# Designing a minibinder for an actinomycete single-stranded DNA-binding protein

The binder covers a surface of this single-stranded DNA-binding protein formed by the N-terminal strand, neighbouring strands and their loops. All structures and binding outcomes here are computed, not measured.

Target: MIFNFTIEGNIAAEPRLGRTKNGHLVCAIRLLHNTRYRNAQGAWVEGRTVAVDVTCWRDLAERVAALHKGDTVIAELAEDLMIDTSGRYPTLTGTARTLALSMRWHGATSHRHAPAQADAHHHEIAVTGGYPTGQPTPDEIAEAQAAQMAPVA

Starting binder, 94 residues: GDDDEELQKKTAAFLEYVVVIAAVARAAGISVSISLDPNNFGFRDFLRFLDRNGLSDAFRDYLRNRDLDRRFRDFLRRYGDDDRDFRDYLRRNQ

In silico complex, binder last:
Amino acid sequence: MIFNFTIEGNIAAEPRLGRTKNGHLVCAIRLLHNTRYRNAQGAWVEGRTVAVDVTCWRDLAERVAALHKGDTVIAELAEDLMIDTSGRYPTLTGTARTLALSMRWHGATSHRHAPAQADAHHHEIAVTGGYPTGQPTPDEIAEAQAAQMAPVA
Amino acid sequence: GDDDEELQKKTAAFLEYVVVIAAVARAAGISVSISLDPNNFGFRDFLRFLDRNGLSDAFRDYLRNRDLDRRFRDFLRRYGDDDRDFRDYLRRNQ
Repeated sequence: MIFNFTIEGNIAAEPRLGRTKNGHLVCAIRLLHNTRYRNAQGAWVEGRTVAVDVTCWRDLAERVAALHKGDTVIAELAEDLMIDTSGRYPTLTGTARTLALSMRWHGATSHRHAPAQADAHHHEIAVTGGYPTGQPTPDEIAEAQAAQMAPVA
Repeated sequence: GDDDEELQKKTAAFLEYVVVIAAVARAAGISVSISLDPNNFGFRDFLRFLDRNGLSDAFRDYLRNRDLDRRFRDFLRRYGDDDRDFRDYLRRNQ
């Protein structure tokens, strides 16, 4: 059986990759879907904001964890939807079948042919090699030292 | 304030309709795609959606479970629109 719920929204906070007790990769993100409508005076006003907590698993979790707060995405959710009214705002929860960057406001780059982006980030952490100017700050040195202690930085 | 609380109640009702549609579609083995405007989707629209997608009988069967029926009615009393169509539906489906 195929069920799909699709929503476009902005990622509310930096995604964080984690593991469950059983060792499965997971990334949960909150999407905010803002709406507008035309009131009786013909003016555009803010409508309802729908909050959706999207759980991503396995390879999808790793890919989604590379996204950032403020990225606009389209999430396609499975049928395991639930509502959570325990907090201040009602929230829909669900599992992503897939997630895509929305190019409505910003462009995106395909990574189909090369995963060099991860290596480029690693090189940017290296002390002074890729930096355009001057002496490194104490914070930059500390970050570089932490990267060396974690050899896959 | 009071406007924010009312807006959140309407949002909760919309989300409940989505959750029920998902459960009913799953139970019926029917594939549906949900793309709805949360600002213009009330109880009448929910019933219309079920009818348009051939889910009205499955929804009726879903509510034959007393716990699910109670949950749905209690949720709608708390968060749903207090309109005639809603009240009439509650009477007809008892």

Each variant is built from and compared with the parent, the best design so far. Substitutions are always in the binder.

## 1. S31I

Loop residue Ser31 hydrogen-bonds to the backbone of target Ile2. Does S31I improve, impair or maintain binding?

Prediction: It likely maintains binding, so the parent stays. Isoleucine packs against target Ile2, perhaps offsetting the lost hydrogen bond.

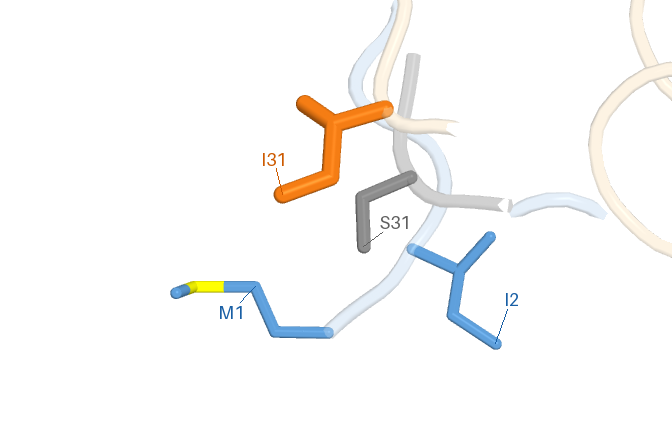
S31I near target Met1 and Ile2, with the old side chain gray, the new one orange and target residues blue. Dashes in these pictures mark polar contacts in a single prediction; the text follows the consensus of the predictions, so the two can differ.

## 2. A22L

Ala22, in helix 1, rests against target Phe3 and Leu81. Does the A22L variant outperform the parent?

Prediction: No, it underperforms. No reliable pose emerges; leucine may be too bulky here.

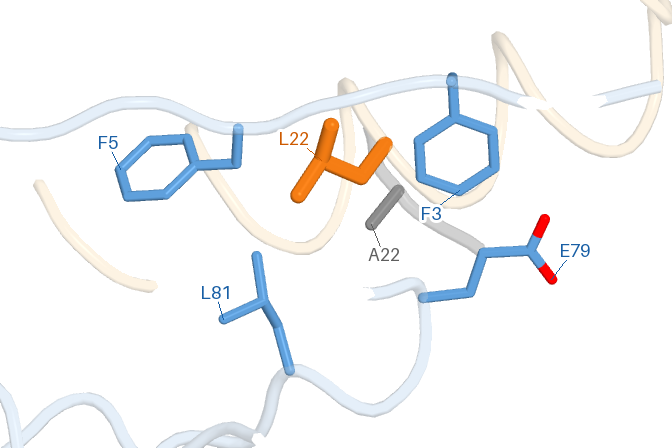
A22L near target Phe3, Phe5, Glu79 and Leu81.

## 3. L15K

Leu15, in helix 1, contacts target Ile83, Pro90, Thr91 and Leu92. How does L15K stack up against the parent?

Prediction: Far behind. The model finds no convincing pose, probably because burying a charge in this largely nonpolar patch is costly.

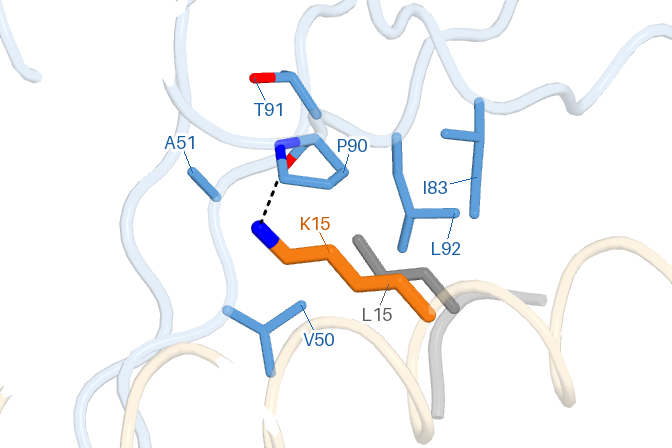
L15K near target Ile83, Pro90, Thr91 and Leu92.

## 4. A12S

Ala12, in helix 1, lies against target Pro90. Is A12S bad news for binding?

Prediction: Yes. The pose becomes uncertain. A hydroxyl may suit the proline ring poorly, and serine favors helices less than alanine does.

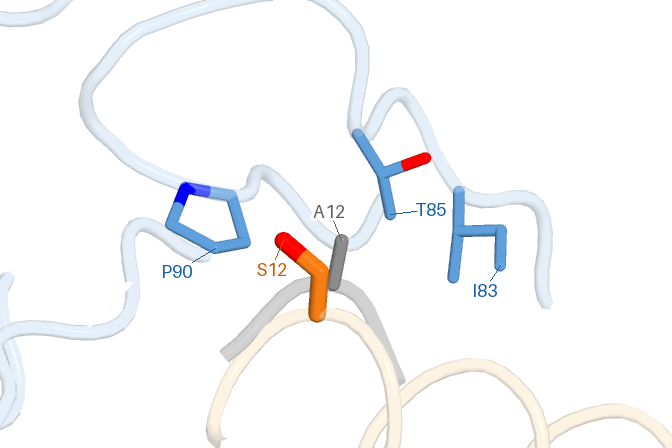
A12S near target Ile83, Thr85 and Pro90.

## 5. L7E, S35R, Y79F

Leu7 (helix 1) touches target Arg48, Ser35 (strand) has no steady partner, and Tyr79 (helix 4) touches target Thr85. Which way do L7E, S35R and Y79F together shift affinity?

Prediction: Upward, making this the new parent. Glu7 forms a salt bridge with target Arg48, Arg35 finds no lasting contact, and Phe79 still meets target Thr85. The charge pair plausibly helps, but no substitution is tested alone.

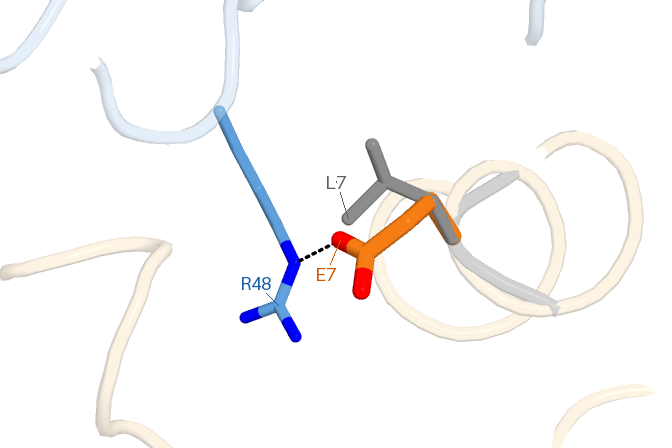
L7E near target Arg48, with the old binder laid onto the new pose.

## 6. V19L

Val19, in helix 1, contacts target Leu81 and Met82. Following V19L, how does the binder compare with the parent?

Prediction: It binds worse. Leucine also reaches target Ile83, but binder Phe75 loses target Ile83 and Thr85, suggesting that the extra bulk displaces helix 4.

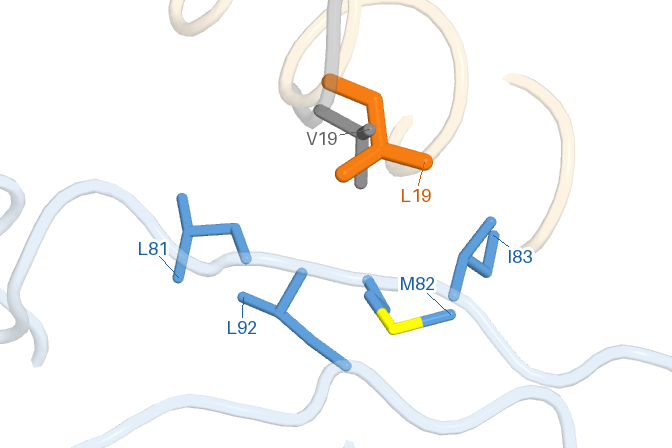
V19L near target Leu81, Met82, Ile83 and Leu92.

## 7. E16Q, V19A, R35W

Glu16 (helix 1) grazes target Ile83, Val19 contacts target Leu81 and Met82, and Arg35 has no steady partner. Do E16Q, V19A and R35W improve, impair or maintain binding?

Prediction: They likely impair it severely, with no dependable pose. Alanine may leave a hydrophobic gap, though the other substitutions could also be responsible.

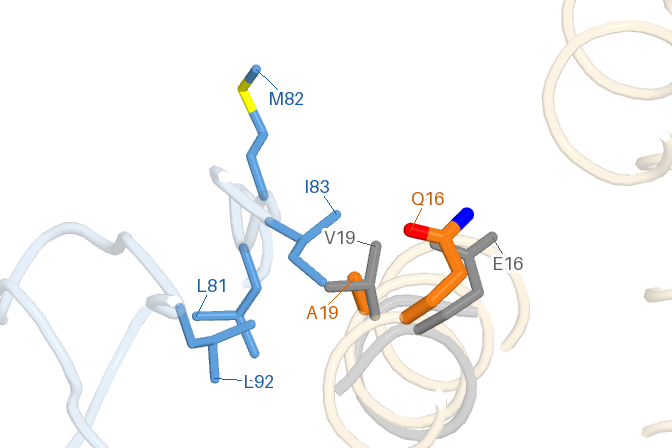
V19A and E16Q near target Leu81, Met82, Ile83 and Leu92.

## 8. A22L

In the current parent, Ala22 still touches target Phe3 and Leu81. Does A22L outperform this parent?

Prediction: No, it underperforms. Leucine contacts target Phe5 and Leu81 but loses Phe3, consistent with crowding.

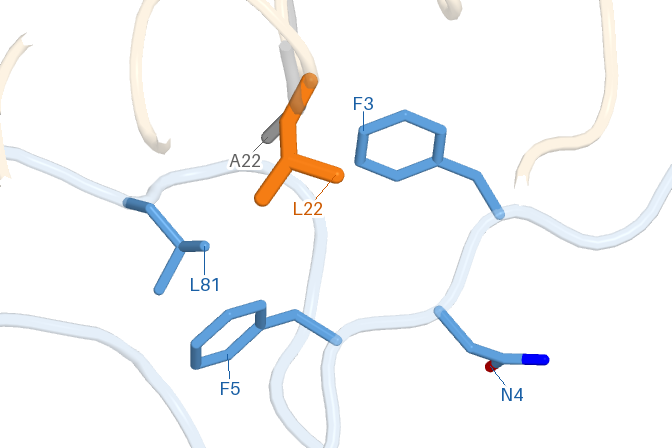
A22L near target Phe3, Asn4, Phe5 and Leu81.

## 9. T11D

Thr11, in helix 1, touches target Pro90. How does T11D stack up against the parent?

Prediction: Behind it. Aspartate keeps that contact and forms a salt bridge with target Arg48, but binder Ser31, Pro38 and Asn39 lose hydrogen bonds to the target. The new charge pair may cost more than it brings.

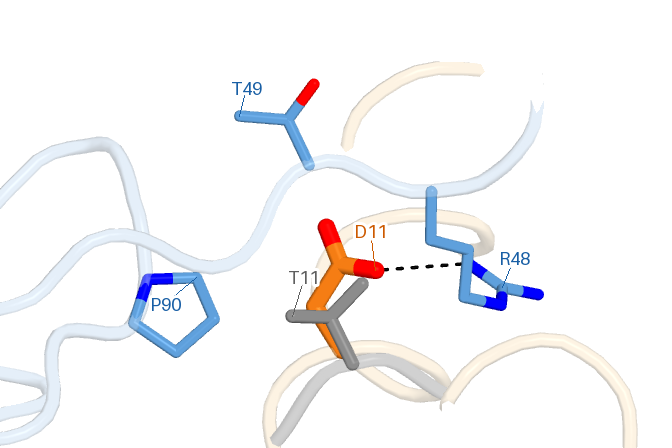
T11D near target Arg48, Thr49 and Pro90.

## 10. S31D

Ser31 hydrogen-bonds to the backbone of target Ile2. Is S31D bad news for binding?

Prediction: No, it is good news, and this becomes the parent. Aspartate both hydrogen-bonds to and packs against target Ile2, which may explain the gain, since isoleucine offers only packing. Binder Thr11 and Leu15 also reach target Val50.

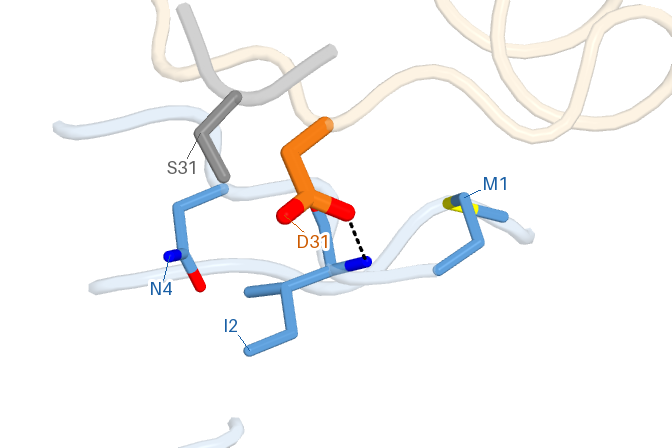
S31D near target Met1, Ile2 and Asn4.

## 11. I34L

Strand residue Ile34 contacts target Phe3 and Phe5, and its backbone pairs with target Asn4 and Thr6. Which way does I34L shift affinity?

Prediction: Upward, and the substitution is carried forward. Leucine keeps these contacts, while binder Pro38 gains target His33. Leucine's shape may fit the aromatic rings better, though the contacts leave the reason unclear.

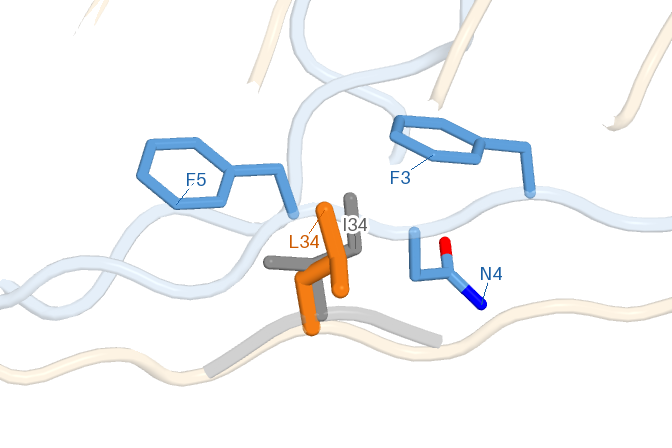
I34L near target Phe3, Asn4 and Phe5.

## 12. D4E, L36A, L68R

Asp4 (helix 1), Leu36 (loop) and Leu68 (helix 4) have no steady target contacts. Following D4E, L36A and L68R, how does the binder compare with the parent?

Prediction: It binds far worse. Glu4 gains a salt bridge with target Arg88 and a hydrogen bond to target Tyr89, while Ala36 and Arg68 find no partners. Binder Leu34 loses target Phe3, Asn4 and Phe5. Replacing the leucines may disturb the fold supporting the strand.

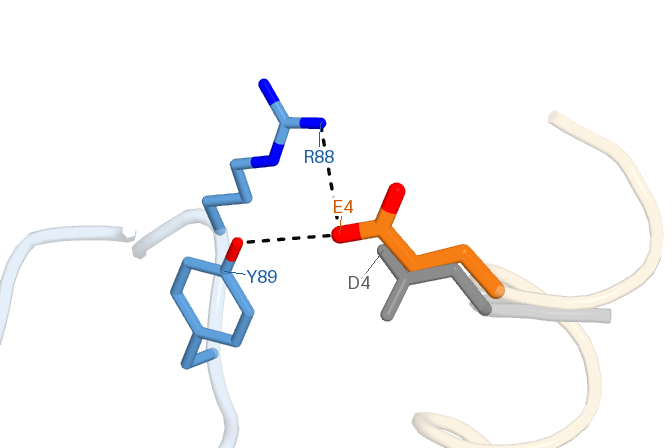
D4E near target Arg88 and Tyr89.

## 13. I30K

Loop residue Ile30 only brushes target Met1 and Ile2. Does I30K improve, impair or maintain binding?

Prediction: It likely impairs binding. Lysine brushes the same residues, so the contacts do not explain the drop.

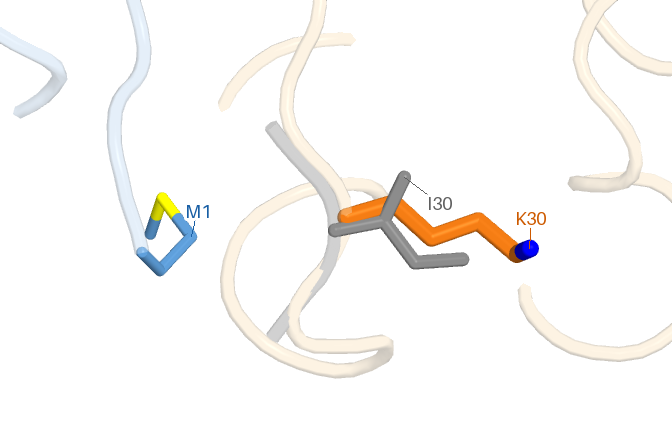
I30K near target Met1.

## 14. E7W, T11I, G29R

Glu7 pairs with target Arg48, Thr11 contacts target Val50 and Pro90, and loop residue Gly29 grazes target Met1. Does a variant with E7W, T11I and G29R outperform the parent?

Prediction: No, it falls far short. Trp7 lies against target Tyr37 and Arg48, Ile11 adds target Arg48, and Arg29 still grazes target Met1. The lost salt bridge or the loss of glycine's flexibility could matter, but the effects cannot be separated.

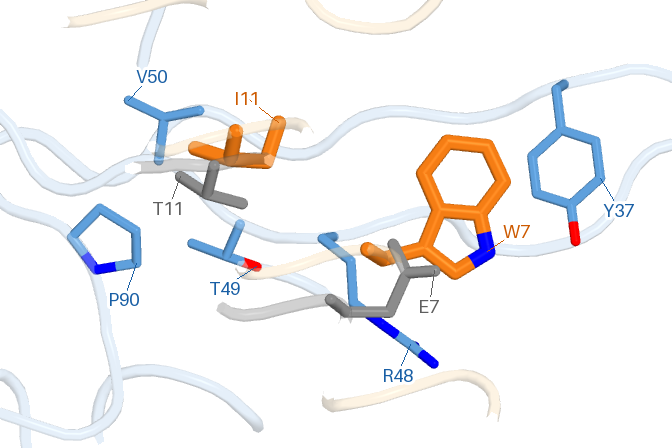
T11I and E7W near target Tyr37, Arg48, Val50 and Pro90.

## 15. Q8V

Gln8, in helix 1, touches target Arg88, Tyr89 and Pro90. How does Q8V stack up against the parent?

Prediction: Roughly level, so the parent stays. Valine keeps target Tyr89 and Pro90, suggesting that the Arg88 contact adds little.

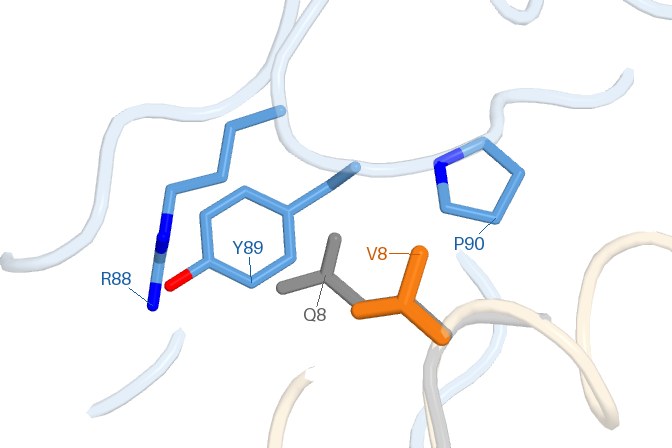
Q8V near target Arg88, Tyr89 and Pro90.

## 16. A22L

Ala22 now contacts target Phe3, Glu79 and Leu81. Is A22L bad news for binding in this parent?

Prediction: Yes, very bad news. Leucine contacts target Phe3 and Phe5, while binder Asp31 and Val32 lose hydrogen bonds to target Ile2. Its bulk probably pries the strands apart at this end.

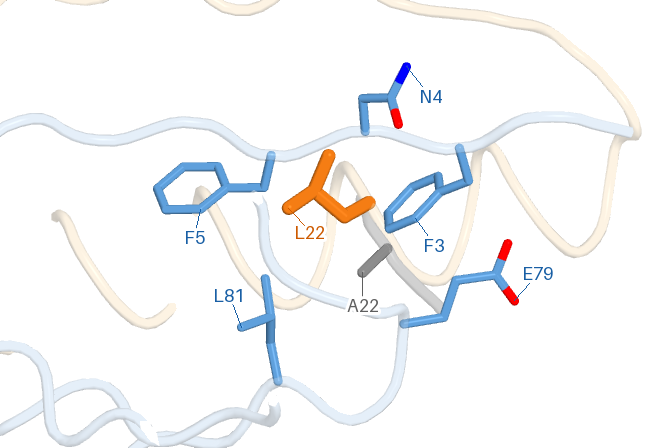
A22L near target Phe3, Phe5, Glu79 and Leu81.

## 17. D4E

Asp4 has no steady target partner. Which way does D4E alone shift affinity?

Prediction: Neither way, so the parent stays. Glutamate only skims target Tyr89. This points to L36A, L68R or both as the source of variant 12's decline.

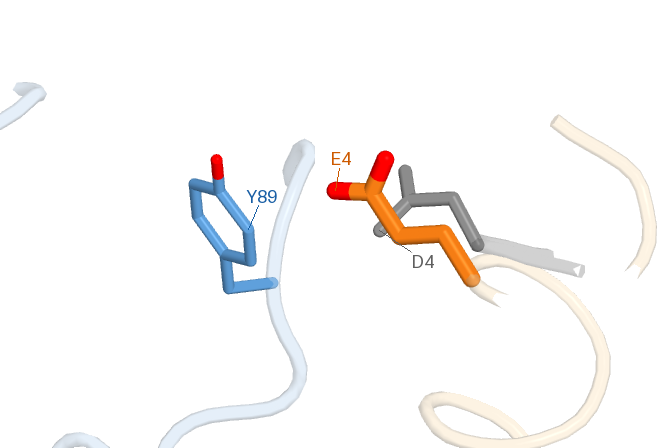
D4E near target Tyr89.

## What this target wants

The best design is variant 11, which carries L7E, S31D, I34L, S35R and Y79F and is predicted to bind far better than the start.

Final binder: GDDDEEEQKKTAAFLEYVVVIAAVARAAGIDVSLRLDPNNFGFRDFLRFLDRNGLSDAFRDYLRNRDLDRRFRDFLRRFGDDDRDFRDYLRRNQ

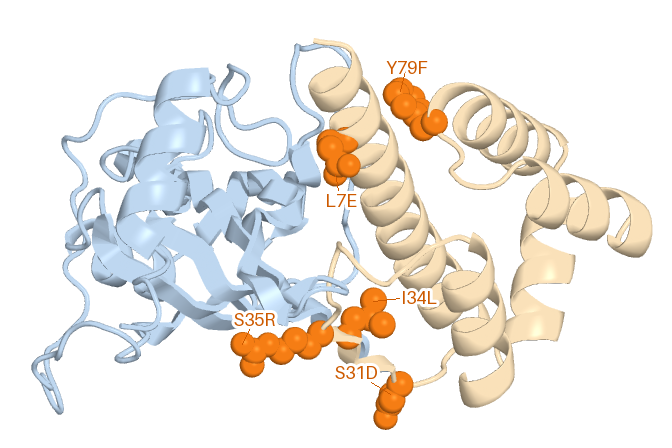
The final complex, with the target pale blue, the binder pale orange and side chains that differ from the start as orange spheres.

The predictions favor a snug, mostly nonpolar face on binder helix 1: Leu15 against target Ile83, Pro90 and Leu92, Val19 against target Leu81 and Met82, and small alanines at 12 and 22. Beside it, binder Val32 and Leu34 pair with the target's N-terminal strand, with leucine preferred to isoleucine over target Phe3 and Phe5.

At the edges, the predictions favor binder Asp31, which bonds to the backbone of target Ile2, and, less certainly, binder Glu7 opposite target Arg48. Binder positions 4 and 8 tolerate the substitutions tried.

In the binder, the predictions argue against extra bulk at 19 or 22, serine at 12, aspartate at 11, lysine at 15 or 30, and replacing Leu36 and Leu68 together. A new contact seems to help only when the surrounding interface stays in place.